Biochemist: The target is an alphaproteobacterial endoribonuclease L-PSP: MFEVVKTGLLPSTAPVNGTVKSGTTIYSVQVPRDQTTGKTVEGDIKVQMRQTLSNLKQAIEAGGGTLADVAQVIIYITAKSDFAGMNEVYKEFFHDPYPSRATIVAELMGEGTLVEIVAHANLGKA

The starting antibody Fv, numbered sequentially along each chain, is: VH: EVQLLESGGGLVQPGGSLRLSCAVSGISLSESFMNWVRQAPGKGLEWIGIIYLNGVTHYATWAKGRFTISRDNSKNTVYLQMNSLRAEDTAVYYCAREYRTKSYYDAFDLWGQGTLVTVSS VL: DIQMTQSPSSVSASVGDRVTITCQSSPSIVPPFFSWYQQKPGKAPKLLIYEASTLQSGVPSRFSGSGSGTDFTLTISSLQPEDFATYYCGGDSPYGPFWTFGGGTKVEIK

Co-folded model of the target and the binder:
């Protein structure tokens, strides 16, 4: 069973929820969606990465966690040449101990979208 | 016209409890990120905690366990419950709204006038 | 938690002077989460600058902000009588929802 997290982020028109919570685990997928317009923020990989991670921060915090609770991320970028810029912004939002991470080059479904992040956070203390 | 108005301040003895209110008008509390910030006489600003539009709360480490933020959306009001009060809790207490833009950043763009809490025997 | 070290603690200045206030964060903080506030005696704080360098609506252009990482600056290019106040930097942690403010800078008439 899972609950939909009411994050305050603009909803997708697709049949998805951006953030759900099951027990102590938060599952979130974020894109560089401008929270005023609902469209992909204009800019390079750094601009889009900052928007995506800011959206993720709000989503995880609305679920009762913080980015420090993120145990795993999967980062999709559209070009290898964006890896350095993506990583630069990533280090602004995460620090030791870093989550488990995969970074993958793929074509993304959103027009103009350079990055998409899947994140799993665990709030529980065993 | 958007306004935040704190109330419920006053004199309280050490060890006592007090509940502050922040009445919100002109905007919906269910679409707002509300914070409490305090300022001791002659001192700087100190963040206490936040309540998210969905009711989830986060607190400064020093406030956790003694202070609780809650809300009543039907009254468009945010509350700060303060327990086990100490002399160092003497301050003006503000509620503040967090503003967000297309770049998705945090800032306090709207503040109440504040309410004074004095903890003294 | 982020620590914000604001300097100077006070500035004595005349109308027309250029005033510079600095804020150092430890650890670093990104511009989207950094802002400047003005507070006059007996009043609540007022947002001046958000995203480190963007003026809030209604704030005069003599105010400017800059910086990223660990060092941020507020500049008043030509001080006016209404600018005598206390100024605070503030930051929301990218690692959690924890706001921290600098200790403040009081700008006083010389």
């Amino acid at each position: 069973m899972f609950e939909v997290v009411k994050t305050g982020l603009l909803p997708s028109t697709a049949p998805v929820n951006g953030t759900v919570k099951s027990g102590t685990t938060i599952y979130s997928v974020q894109v560089p969606r401008d929270q005023t317009t609902g469209k992909t923020v204009e800019g390079d990989i750094k601009v889009q990465m900052r928007q995506t991670l800011s959206n993720l921060k709000q989503a995880i915090e609305a679920g009762g966690g913080t980015l420090a609770d993120v145990a795993q991320v999967i980062i999709y970028i559209t070009a290898k040449s964006d890896f350095a810029g993506m990583n630069e912004v990533y280090k602004e939002f995460f620090h030791d101990p870093y989550p488990s991470r995969a970074t993958i080059v793929a074509e993304l479904m959103g027009e103009g979208t350079l990055v998409e992040i899947v994140a799993h956070a665990n709030l529980g203390k065993a | 016209e958007v306004q935040l108005l704190e109330s419920g301040g006053g004199l309280v003895q050490p060890g006592g409890s007090l509940r502050l209110s922040c009445a919100v008008s002109g905007i919906s509390l269910s679409e707002s990120f509300m914070n409490w910030v305090r300022q001791a006489p002659g001192k700087g600003l100190e963040w206490i905690g936040i309540i998210y539009l969905n009711g989830v709360t986060h607190y400064a480490t020093w406030a956790k366990g003694r202070f609780t933020i809650s809300r009543d959306n039907s009254k468009n009001t945010v509350y700060l419950q303060m327990n086990s009060l100490r002399a160092e809790d003497t301050a003006v207490y503000y509620c503040a709204r967090e503003y967000r833009t297309k770049s998705y950043y945090d800032a306090f763009d709207l503040w109440g006038q504040g309410t004074l809490v004095t903890v003294s025997s | 938690d982020i620590q914000m070290t604001q300097s100077p603690s006070s500035v004595s200045a005349s109308v027309g002077d250029r005033v510079t206030i600095t804020c150092q964060s430890s650890p670093s903080i990104v511009p989207p989460f950094f802002s400047w506030y003005q507070q006059k005696p007996g009043k609540a704080p007022k947002l001046l600058i958000y995203e480190a360098s963007t003026l809030q609506s209604g704030v005069p252009s003599r105010f400017s902000g800059s910086g990223s990482g660990t060092d941020f600056t507020l500049t008043i290019s030509s001080l006016q009588p209404e600018d005598f106040a206390t100024y605070y930097c503030g930051g929301d942690s990218p690692y959690g929802p924890f706001w921290t403010f600098g200790g403040g800078t009081k700008v006083e008439i010389k």

Where does it sit?

Structural biologist: Across the target helix bearing K57, Q58 and E61. The heavy chain also reaches the target loop around K6, and the light chain covers target E92 to H95. All structures and binding effects here are computed predictions, not measurements.

Biochemist: The first step is heavy N54D, in CDR-H2. The asparagine hydrogen-bonds to the backbone of target K6 and A62. How does the variant rank?

Structural biologist: Far below the start in predicted binding, with no reliable placement on the target. Aspartate cannot donate hydrogen bonds as the amide does, and its charge probably suits backbone carbonyls poorly.

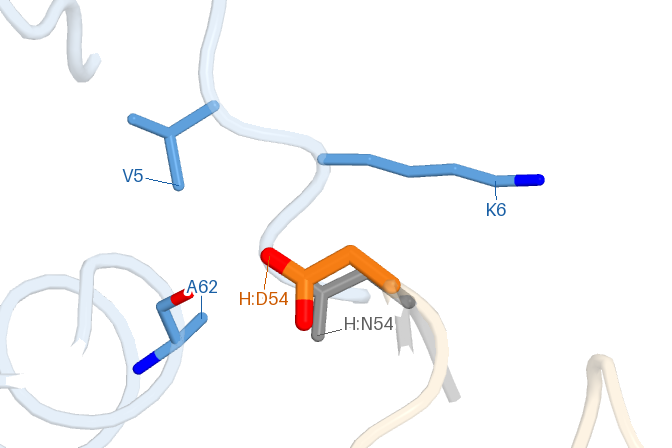
Heavy N54D overlaid on the earlier pose, with the old side chain gray, the new one orange, and target V5, K6 and A62 blue. Each close-up shows one of several predicted models, with close polar atoms joined by dashes; a bond that most other predictions lack is treated as absent in the text.

Biochemist: Next is heavy F33Y/S103R with light G96A. Heavy F33 rests against target Q58, heavy S103 has no steady partner, and the light G96 backbone bonds to target K57. Does the hold change?

Structural biologist: Yes, it is predicted to loosen greatly, and no clear pose emerges. All three substitutions add bulk, so crowding is plausible, but none can be singled out.

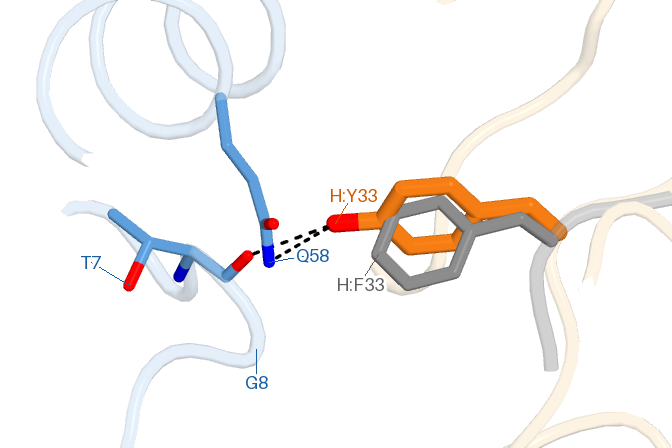
Heavy F33Y beside target T7, G8 and Q58.

Biochemist: In CDR-H3, the heavy K102 backbone bonds to target T36, heavy Y104 lies against target L9 and Q58, and heavy D106 makes no lasting contact. Any benefit from heavy K102G/Y104G/D106N?

Structural biologist: Yes, a large predicted benefit, making this the running best. The heavy G102 backbone bonds to target T36, Q51 and the Q35 backbone. Heavy G104 grazes target Q51 and S54, while heavy N106 stays free. The glycines may let the loop settle closer, though the credit belongs to the set.

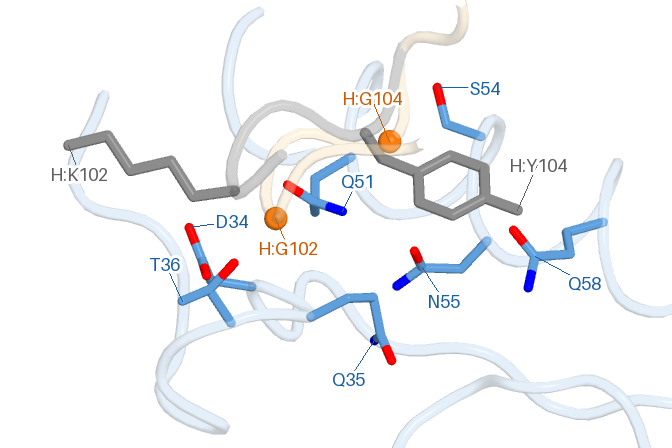
Heavy K102G/Y104G near target Q35, T36, Q51, S54 and Q58.

Biochemist: How does heavy N54T with light V30I/D92S fare? Heavy N54 has those backbone bonds, light V30 touches target E92 and F93, and light D92 forms a salt bridge with target K57.

Structural biologist: It fares worse in the prediction. Light I30 keeps both neighbors, but heavy T54 loses the hydrogen bond to target K6, and light S92 only brushes target K57. Either lost polar interaction could be responsible.

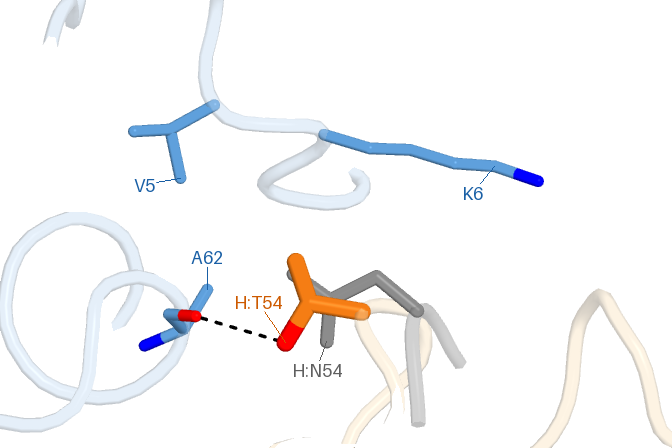
Heavy N54T beside target V5, K6 and A62.

Biochemist: Heavy E31, in CDR-H1, has no stable target contact. What is the expected effect of heavy E31D?

Structural biologist: Essentially none is expected, so the running best stands. The shorter acid keeps the charge and likewise finds no partner.

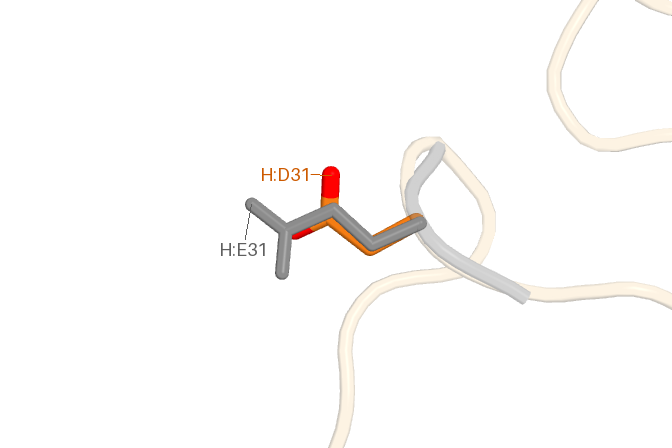
Heavy E31D, with no target residue near enough to draw.

Biochemist: Where does heavy E98Q/G102K with light D92L rank? Heavy E98 has no steady partner, heavy G102 bonds to target Q35, T36 and Q51, and light D92 pairs with target K57.

Structural biologist: Far below the running best, as modelled. The pose shifts, heavy K102 merely skims target Q51, and heavy R100 loses a hydrogen bond to target Q58. Leucine also cannot form the salt bridge. These losses probably add up.

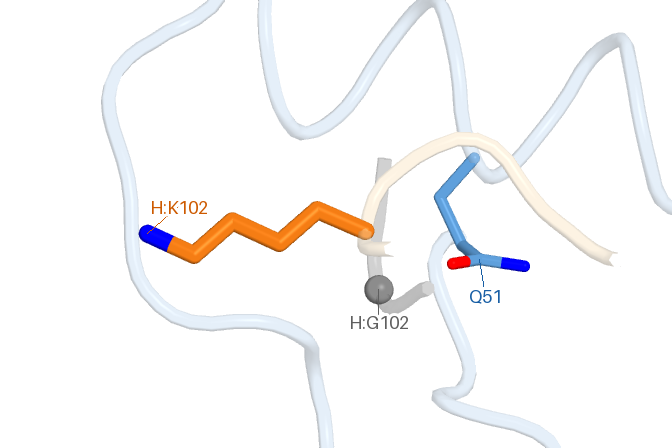
Heavy G102K near target Q51, with the old binder overlaid on the new pose.

Biochemist: Heavy G104 only grazes target Q51 and S54. If we swap in heavy G104Y, does the binder hold on differently?

Structural biologist: Yes, it is predicted to lose hold. The restored tyrosine leans on target Q51, but the bonds from heavy G102 to target Q35 and heavy R100 to target Q58 disappear. That arginine also nears the positive target K57. Glycine seems to help by letting its neighbors sit well.

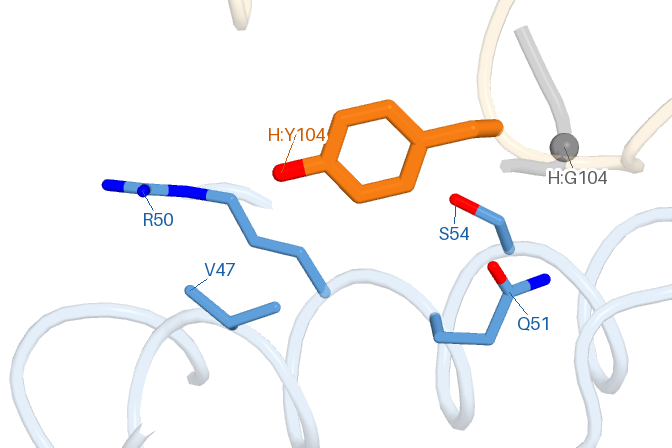
Heavy G104Y among target V47, R50, Q51 and S54.

Biochemist: Any benefit from heavy S103E with light F33S/F98T? Heavy S103 brushes target D34, Q51 and S54. Light F33 covers target S54, K57 and F93, and light F98 meets target T66.

Structural biologist: None. It is a severe predicted liability, without a dependable pose. Removing two aromatic rings may cost packing, and the glutamate may repel target D34, but the effects cannot be separated.

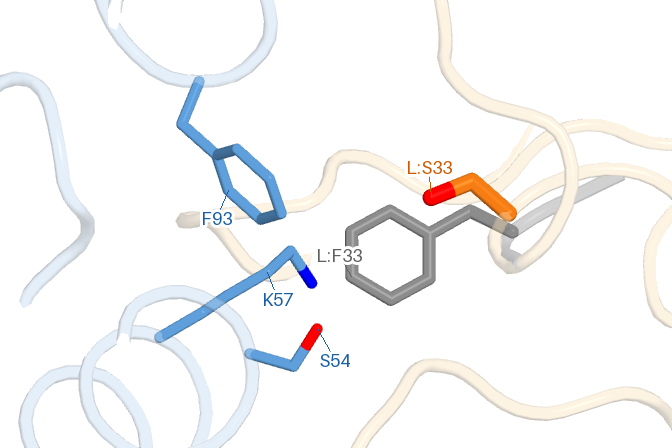
Light F33S overlaid on the earlier pose, near target S54, K57 and F93.

Biochemist: Heavy L53, in CDR-H2, lies against target K6 and G8. How does heavy L53I fare?

Structural biologist: About equally in the prediction, so leucine stays. Isoleucine keeps those contacts and adds target T7, while heavy V56 gains target A62. Either aliphatic shape apparently serves.

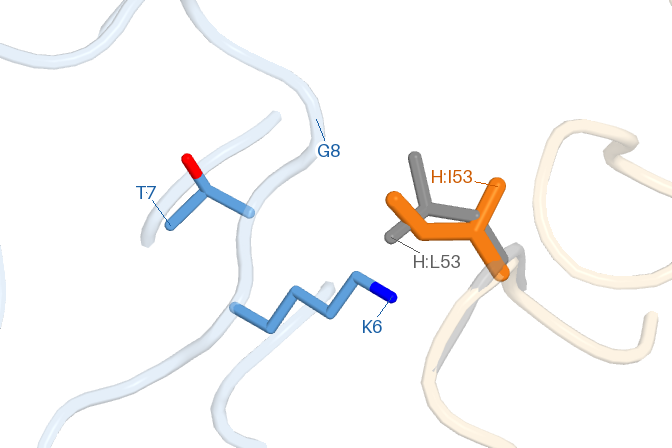
Heavy L53I beside target K6, T7 and G8.

Biochemist: What should we expect from heavy F33W, where the CDR-H1 phenylalanine meets target Q58?

Structural biologist: It is expected to diminish binding. Tryptophan still touches target Q58, but heavy R100 loses its hydrogen bond to that residue. The larger ring may crowd CDR-H3.

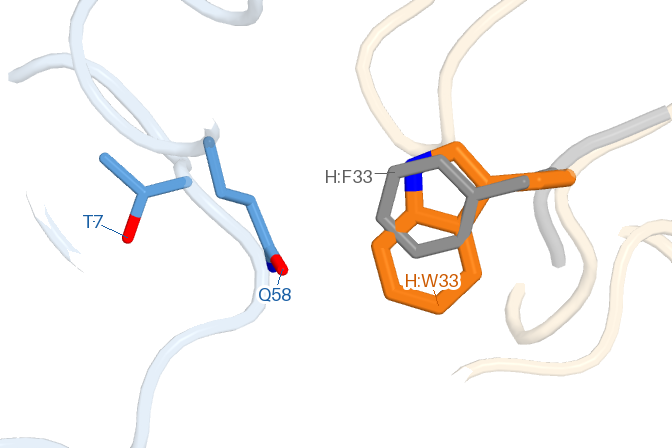
Heavy F33W beside target T7 and Q58.

Biochemist: And how does heavy F33H rank, replacing that same ring against target Q58?

Structural biologist: Above the running best in predicted binding, so it is carried forward. Histidine itself only grazes target T7. However, heavy R100 trades its bond to target Q58 for the G8 backbone and contact with L10, and the heavy S103 backbone takes up target Q58. Heavy G102 lets go of target T36, and light F33 of target F93. A smaller ring plausibly gives CDR-H3 room to rearrange.

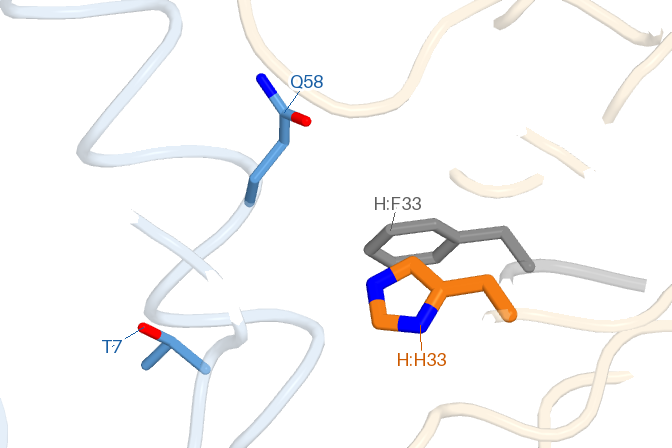
Heavy F33H beside target T7 and Q58.

Biochemist: Does heavy S32Y/E98F/S103G alter the hold? Of these, only heavy S103 has a steady contact, its backbone bond to target Q58.

Structural biologist: Yes, it is predicted to hold on better and becomes the running best. Heavy G103 keeps that bond, neither new aromatic residue steadily touches the target, and heavy L53 loses target G8. The contacts do not explain the gain.

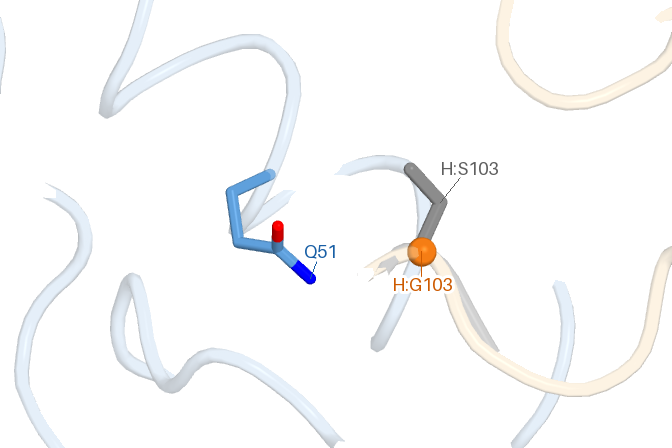
Heavy S103G near target Q51.

Biochemist: Any benefit from heavy Y105W with light F33T/P97Y? Heavy Y105 hydrogen-bonds to target G8 and Q58, light F33 lies on target S54, K57 and Q58, and light P97 meets target E61.

Structural biologist: None. The computed penalty is large, and the placement is uncertain. Losing the tyrosine hydroxyl, removing the phenyl ring or replacing the rigid proline could each contribute.

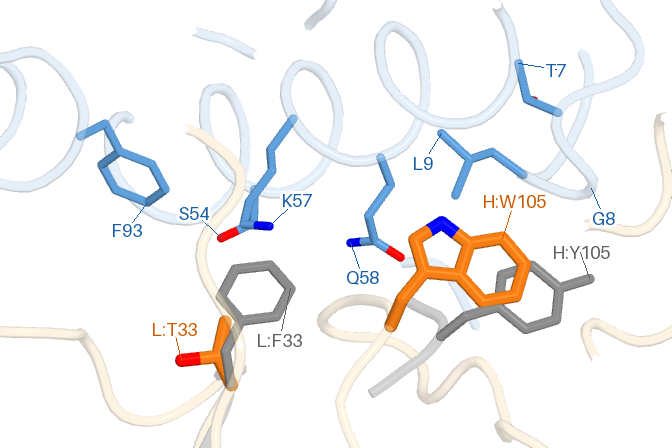
Heavy Y105W and light F33T overlaid on the earlier pose, near target G8, S54, K57 and Q58.

Biochemist: Light V30, in CDR-L1, sits against target E92 and F93. How does light V30K fare?

Structural biologist: Far worse, by prediction. Lysine touches target E92 without a salt bridge and leaves target F93, which light F33 picks up. Heavy R100 and G102 both lose their bonds to the target Q35 backbone. A long, charged side chain probably fits this partly nonpolar patch badly, unsettling distant contacts too.

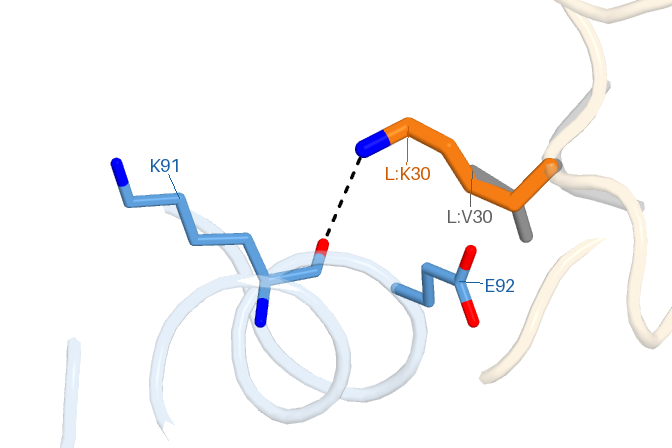
Light V30K near target K91 and E92, with the old binder overlaid on the new pose.

Biochemist: Which design is best overall?

Structural biologist: The one carrying heavy S32Y/F33H/E98F/K102G/S103G/Y104G/D106N and the original light chain, predicted to bind far better than the start: VH: EVQLLESGGGLVQPGGSLRLSCAVSGISLSEYHMNWVRQAPGKGLEWIGIIYLNGVTHYATWAKGRFTISRDNSKNTVYLQMNSLRAEDTAVYYCARFYRTGGGYNAFDLWGQGTLVTVSS VL: DIQMTQSPSSVSASVGDRVTITCQSSPSIVPPFFSWYQQKPGKAPKLLIYEASTLQSGVPSRFSGSGSGTDFTLTISSLQPEDFATYYCGGDSPYGPFWTFGGGTKVEIK

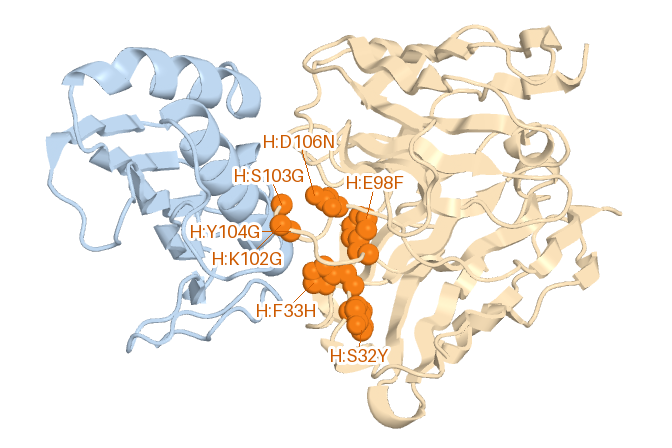
The final complex, with the target pale blue, the binder pale orange and side chains that differ from the start as orange spheres.

Biochemist: So what does this target want from a binder?

Structural biologist: The predictions favor a CDR-H3 that bonds through its backbone, with glycines at heavy 102 to 104 beside target Q35, Q51 and Q58, although only 104 is tested alone. On either side, heavy R100 and Y105 bond to the target G8 backbone. Heavy 33 does best with compact histidine, heavy 54 with an amide, and heavy 53 with leucine or isoleucine. Heavy Y52 and H58 bond to target E61 but are never varied.

On the light chain, the predictions favor a small hydrophobic residue at 30 against target F93, an aromatic ring at 33 over the helix, and an acid at 92 for target K57, the last two inferred from combined substitutions. They argue against bulky rings at heavy 104, tryptophan at heavy 33, an acid at heavy 54 and lysine at light 30.